Interviewer: What chemical problem does this site pose?

Designer: The target, a response regulator receiver domain-containing protein from Alphaproteobacteria, presents a helix and nearby loops where greasy side chains sit among polar and charged groups. A binder must cover the former without stranding the latter. All structures and outcomes here are computed and would need experiments to confirm them.

Interviewer: The target sequence is: MAEIGGEANGIGRVLVVDDDQAVLSSLKFALELEGFTVQTYASGTEVLGDALLPGAGCLVIDYNLLEMNGLDLLDDLRRRHVELPAILITTHPNRALRARAAGASVPIVEKPLLGNALTVAIRAALADPRGPGLGMDAPTTH

The starting minibinder is: MTAYERAKRLAEKRGAKLFERRLGNRIILEVVYEAAPDQYVRVVVELTEDGELIRSSSVESDEELRRVLQ

Co-folded model of the target and the binder:
Amino acid sequence: MAEIGGEANGIGRVLVVDDDQAVLSSLKFALELEGFTVQTYASGTEVLGDALLPGAGCLVIDYNLLEMNGLDLLDDLRRRHVELPAILITTHPNRALRARAAGASVPIVEKPLLGNALTVAIRAALADPRGPGLGMDAPTTH
Amino acid sequence: MTAYERAKRLAEKRGAKLFERRLGNRIILEVVYEAAPDQYVRVVVELTEDGELIRSSSVESDEELRRVLQ
């Protein structure tokens, strides 16, 4: 049935959190072009204050938000039972950040957002909402 | 609706400048607009000749973008 036409509507919801208006605007355009429905938030406070967050979709969160970092934001969202898969976008992730993101099953996509690396990560996250994480390829003893 | 048609609608909604080129069997759209005061965005869209999306990418606050909009 769907094998002939590929993904039928290309439909999915993406919630983008970034306090850079140019990044928000360009991501909204590019993702809507892909067929996603996109909601944008200019701050961690704004997304935490939204009582109508959807039950399905993918979070794209900038790490360097003005009032908090993006992984602390995600922790707060999780405490509020927001279980959407999440992708972190950032410029220069160090080893500690990569380890923290991997422990939370949050893949990182580096800025600048060139090519389709972000959309590939979003499609993977939507296909497996448990968030297989880029750092979960190898078994660990812990 | 093809990705080509979607791109043109999205560009129109933003009042963007749209540049279209045909290179071999591809369509390349470049959509340029001012997202905020003095903040410019470029989205580059690569499409098949039938208007289906191959990939897209975005760049913001680029010197080339300022030149295009001036």

What about R14Y+Q39R?

Designer: Binder Arg14, in helix 1, rests on target Phe29, while binder Gln39, in strand 3, hydrogen-bonds to target Ala22's backbone. The modelled interface improves, making this the current lead. Tyr14 keeps the Phe29 contact and hydrogen-bonds to target Glu32, and Arg39 forms a salt bridge with target Asp20. Both plausibly suit these acidic groups, but neither substitution is isolated.

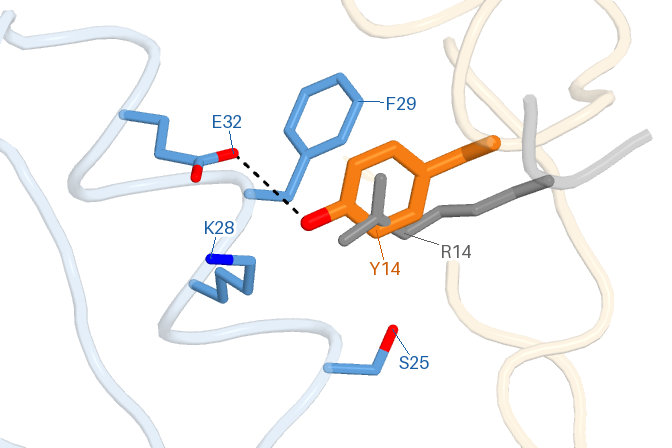
R14Y, with the old side chain gray, the new one orange, and target Ser25, Lys28, Phe29 and Glu32 blue. Only one of the repeated predictions is pictured each time, with dashes for its possible hydrogen bonds; the text goes by what most predictions agree on, which may be fewer bonds.

Interviewer: And S58I, in strand 4?

Designer: Binder Ser58 only grazes target Ser26. This candidate is predicted to bind better and becomes the current lead. Ile58 lies against target Ser26, Leu27 and Ala30, and pairs its backbone with target Leu113. Binder Ser56 and Ser57 gain hydrogen bonds to target Gly115, suggesting that the hydrophobic side chain anchors the strand.

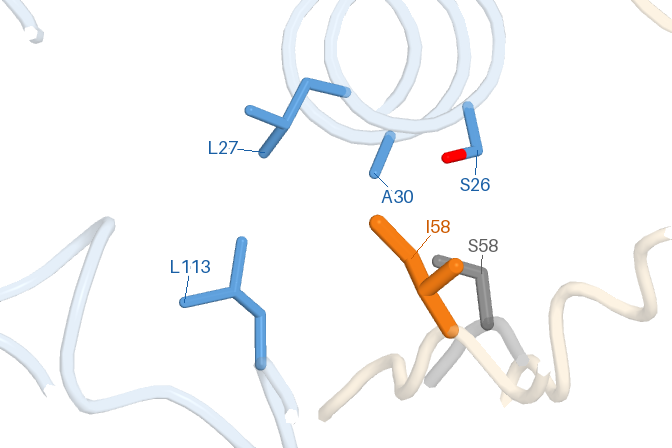
S58I with target Ser26, Leu27, Ala30 and Leu113.

Interviewer: How does R6S+R55N fare?

Designer: Binder Arg6 touches target Leu33 and hydrogen-bonds to its backbone; binder Arg55 skims target Gly115 and Asn116. Predicted binding is essentially unchanged, so neither substitution is kept. Ser6 hardly reaches Leu33, while Asn55 meets Gly115. Perhaps loss and gain cancel.

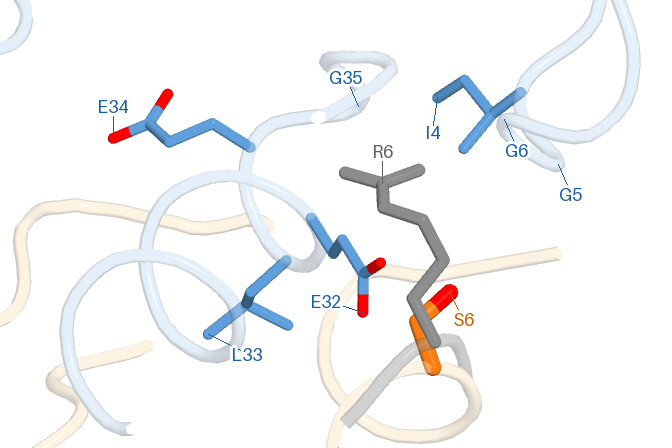
R6S near target Glu32, Leu33 and Glu34.

Interviewer: What about S57K?

Designer: Binder Ser57 contacts target Leu114 and hydrogen-bonds to target Gly115's backbone. The modelled interface deteriorates. Lys57 finds no lasting partner, and both neighbors lose their backbone bonds to the target loop. A small polar residue may help seat this strand.

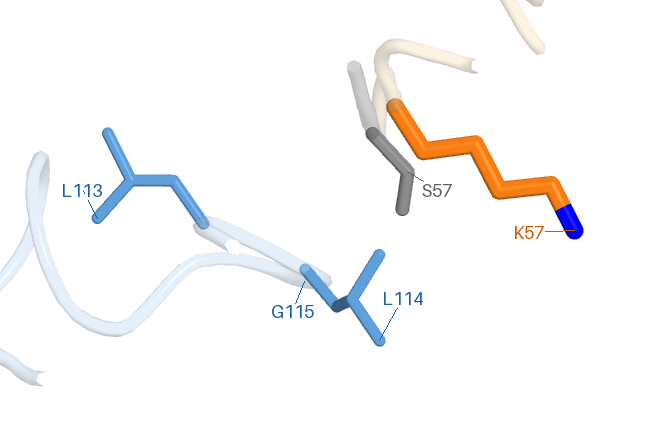
S57K beside target Leu113, Leu114 and Gly115.

Interviewer: And K13F, in helix 1?

Designer: Binder Lys13 forms a salt bridge with target Glu32. The candidate is less likely to bind, by the model. Phe13 makes no stable contact, so the charge pair is apparently lost without compensation.

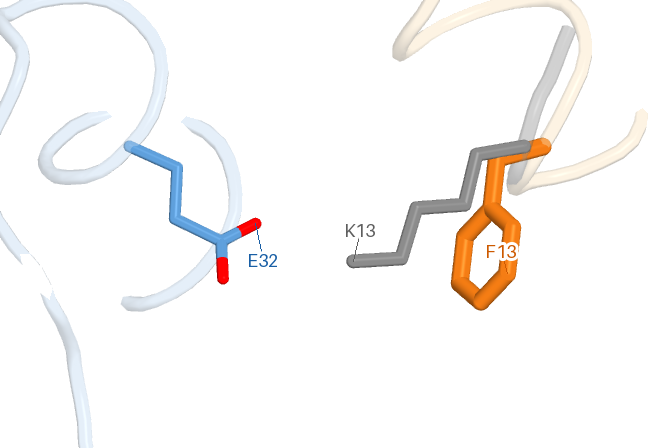
K13F with target Glu32.

Interviewer: What does R9E do?

Designer: Binder Arg9, on the same helix, has no persistent target contact. The prediction stays level, and the current lead stands. Glu9 has none either, probably explaining why charge reversal is tolerated.

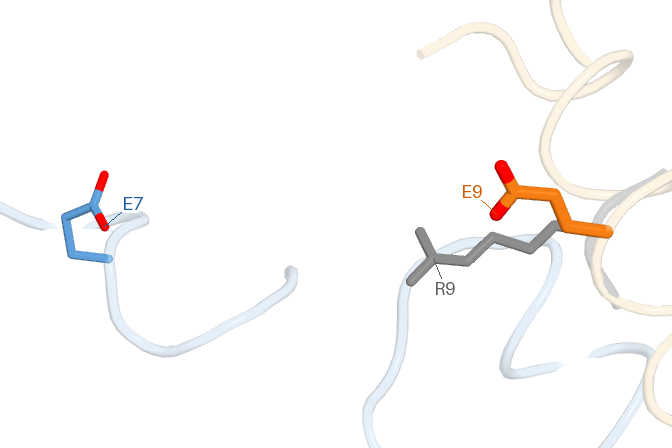
R9E with target Glu7.

Interviewer: And R9N+S56N?

Designer: Binder Arg9 is unengaged, and binder Ser56 pairs backbones with target Gly115. The modelled interface is about as good, so nothing is carried forward. Asn9 stays free, while Asn56 keeps the pairing and touches target Leu33. That backbone bond seems not to require serine.

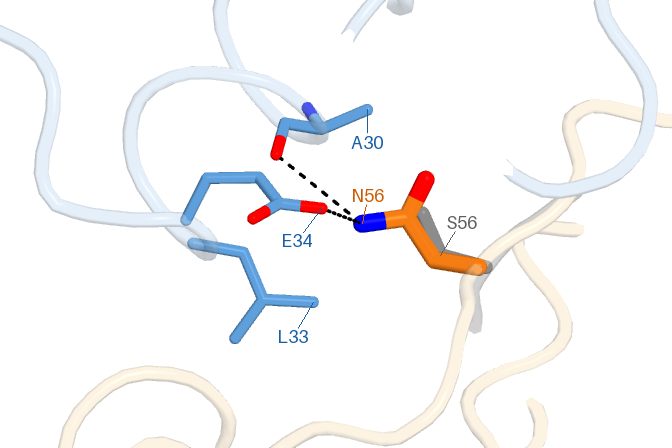
S56N near target Ala30, Leu33 and Glu34.

Interviewer: What happens with Y33N, in strand 2?

Designer: Binder Tyr33 hydrogen-bonds to target Ser25 and the backbones of target Ser25 and Ser26. The candidate is predicted to bind far better and becomes the current lead. Asn33 touches target Ala22 and hydrogen-bonds to Ser26. Binder Ala7 now reaches target Leu33, and binder Tyr14 shifts from target Phe29 onto Lys28 and Glu32, though binder Lys13 loses its salt bridge. The shorter side chain may let the binder settle more snugly.

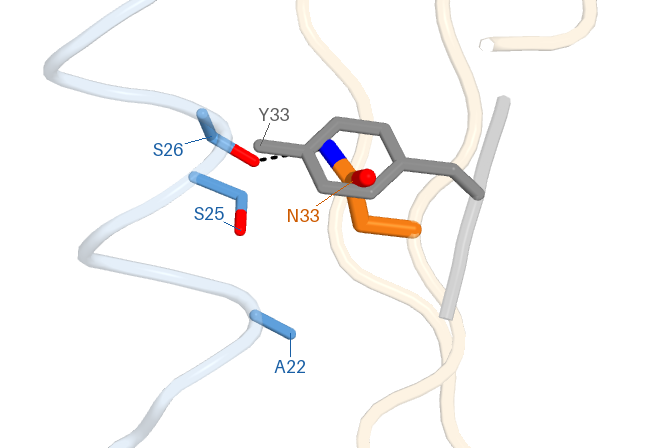
Y33N with target Ala22, Ser25 and Ser26, the old binder overlaid on the new pose.

Interviewer: How about L53S+S57A?

Designer: Binder Leu53, in a loop, leans on target Glu34; binder Ser57 engages target Leu114 and Gly115. The pair is predicted to bind worse. Ser53 scarcely reaches Glu34, and Ala57 keeps Leu114 but lacks the hydroxyl that bonds to Gly115. Either loss could be responsible.

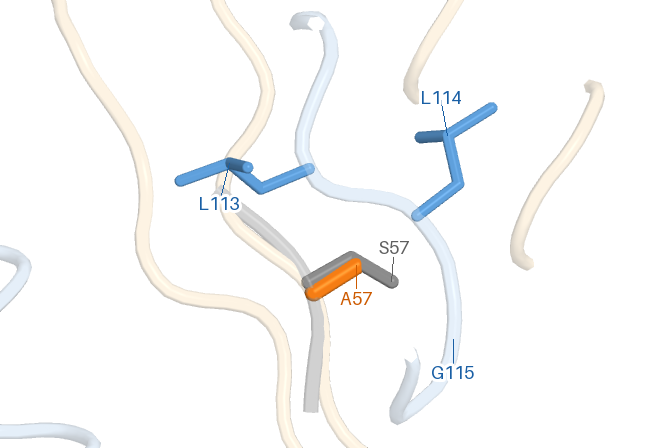
S57A with target Leu113, Leu114 and Gly115.

Interviewer: And V41F+S57Q?

Designer: Binder Val41, in strand 3, covers target Ala22 and Val23, while binder Ser57 holds the target loop. Here the modelled interface deteriorates, although Gln57 preserves the bond to target Gly115. Phe41 meets target Ala22 and Ser26, which binder Asn33 loses. The ring may crowd out Asn33, but glutamine could also contribute.

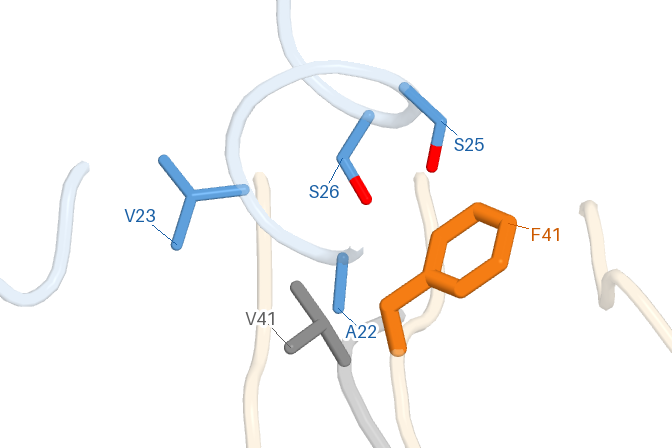
V41F with target Ala22, Val23, Ser25 and Ser26.

Interviewer: What of A7L+S57I?

Designer: Binder Ala7 touches target Leu33, and binder Ser57 has those same loop contacts. By the model, this candidate is far less likely to bind. Leu7 adds target Phe29 and Ile57 retains target Leu114, but binder positions 56 and 57 lose their bonds to target Gly115. Extra bulk at either substituted site may unseat the strand.

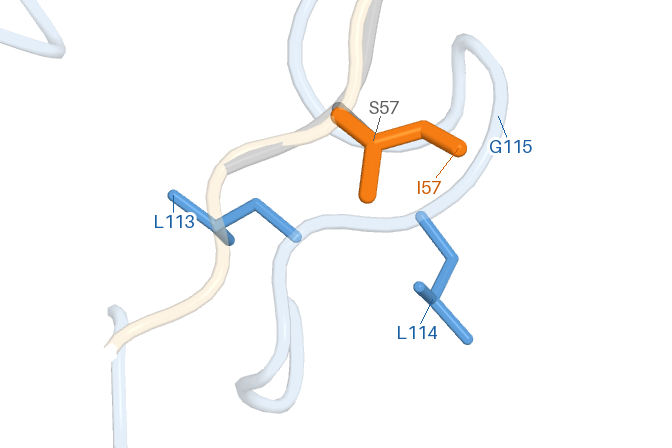
S57I beside target Leu113, Leu114 and Gly115.

Interviewer: And E64Q, in helix 2?

Designer: Binder Glu64 rests against target Pro112. Predicted binding holds steady, and the current lead stays. Gln64 makes the same contact, so the charge seems unimportant.

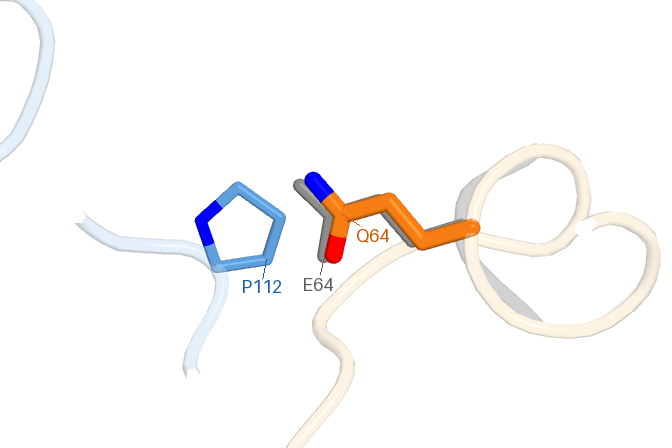
E64Q with target Pro112.

Interviewer: What about V31N+V43Q?

Designer: In the binder's sheet, Val31 contacts target Phe29, and Val43 covers target Ser26, Phe29 and Ala30. The candidate is predicted to bind worse. Asn31 only brushes Phe29, while Gln43 keeps Phe29 and Ala30. Polar amides probably suit this greasy patch poorly.

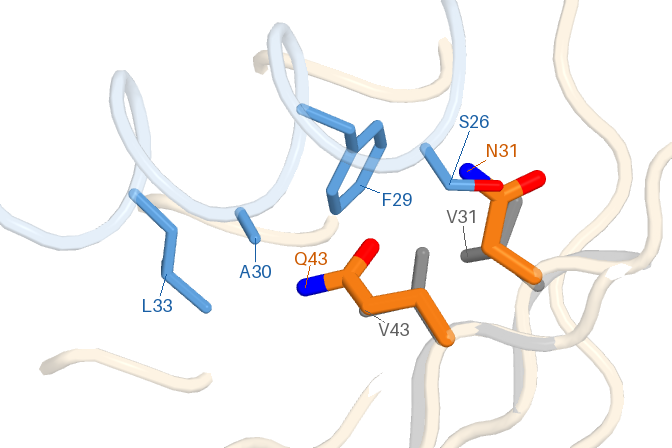
V31N+V43Q with target Ser26, Phe29, Ala30 and Leu33.

Interviewer: And S56T?

Designer: Binder Ser56 bonds through its backbone to target Gly115. The prediction hardly moves, so serine stays. Thr56 keeps that bond, again suggesting that the backbone matters more than the side chain.

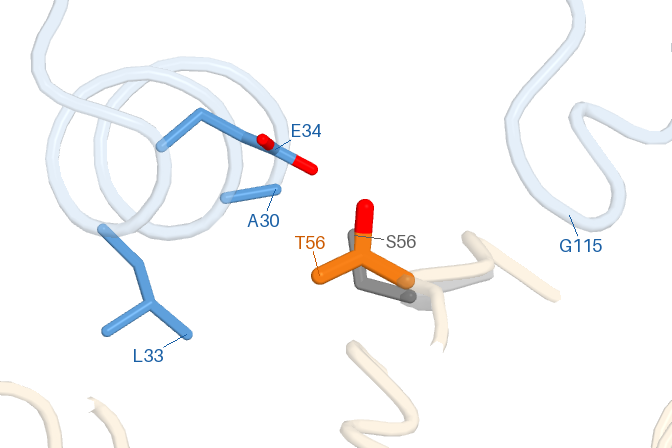
S56T with target Ala30, Leu33, Glu34 and Gly115.

Interviewer: How does A11Y+R55T do?

Designer: Binder Ala11 grazes target Phe29, and binder Arg55 now lies against target Gly115. The modelled interface deteriorates. Tyr11 still only grazes Phe29, Thr55 skims the target loop, and binder Tyr14 shifts its packing from target Glu32 to Phe29. These modest changes leave the cause unclear.

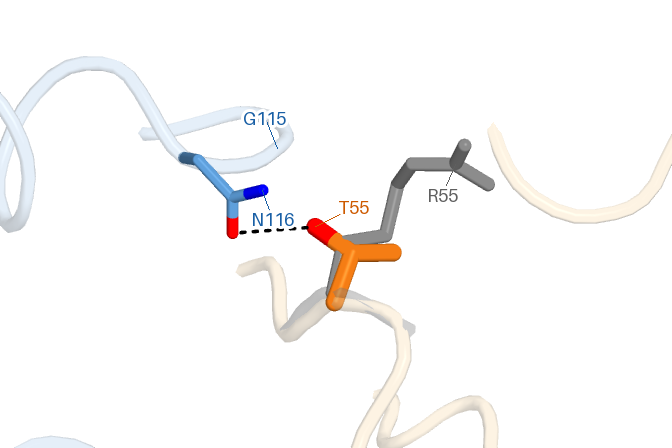
R55T near target Gly115 and Asn116.

Interviewer: And L10Y+I58V?

Designer: Binder Leu10 spans target Phe29, Glu32 and Leu33; binder Ile58 contacts target Ser26, Leu27 and Leu113. This pair is less likely to bind, by the model. Tyr10 keeps only Phe29, Val58 loses Ser26, and binder Tyr14 loses its bond to Glu32. A poorer fit at either position could explain it.

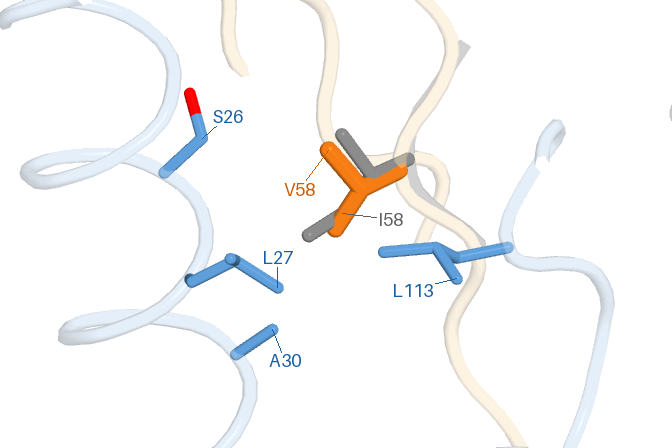
I58V with target Ser26, Leu27, Ala30 and Leu113.

Interviewer: Which design is best overall?

Designer: The one carrying R14Y+Y33N+Q39R+S58I, which has a confidently modelled interface and is predicted to bind far better than the start: MTAYERAKRLAEKYGAKLFERRLGNRIILEVVNEAAPDRYVRVVVELTEDGELIRSSIVESDEELRRVLQ

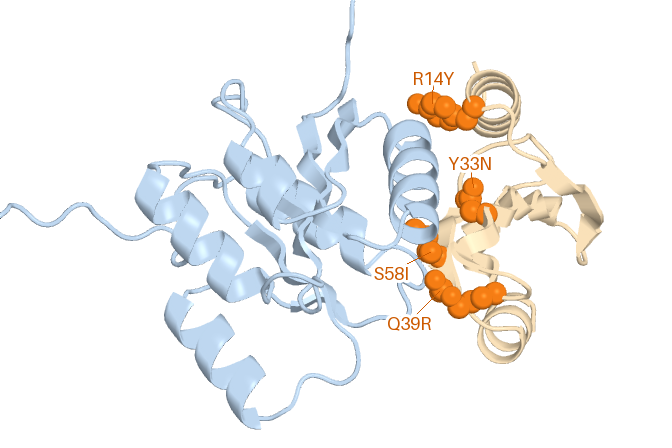
The final complex, target pale blue and binder pale orange, with side chains that differ from the start as orange spheres.

Interviewer: What does this target want from a binder?

Designer: The predictions favor aliphatic side chains over target Phe29 and Leu33, supplied by binder Ala7, Leu10, Val31, Val43 and Val45. They favor a strand paired with the target's Leu113 to Gly115 loop, with hydrophobic isoleucine at binder position 58 and small, hydrogen-bonding serine at 57. Binder position 33 does best with compact, polar asparagine facing target Ser26. Binder Tyr14 and Arg39, favored as a pair, meet target Glu32 and Asp20.

Binder positions 9, 56 and 64 appear tolerant. The predictions argue against replacing binder Ser57 and, less certainly because those substitutions come paired, against amides over target Phe29 or extra bulk at binder positions 7, 10, 11 and 41.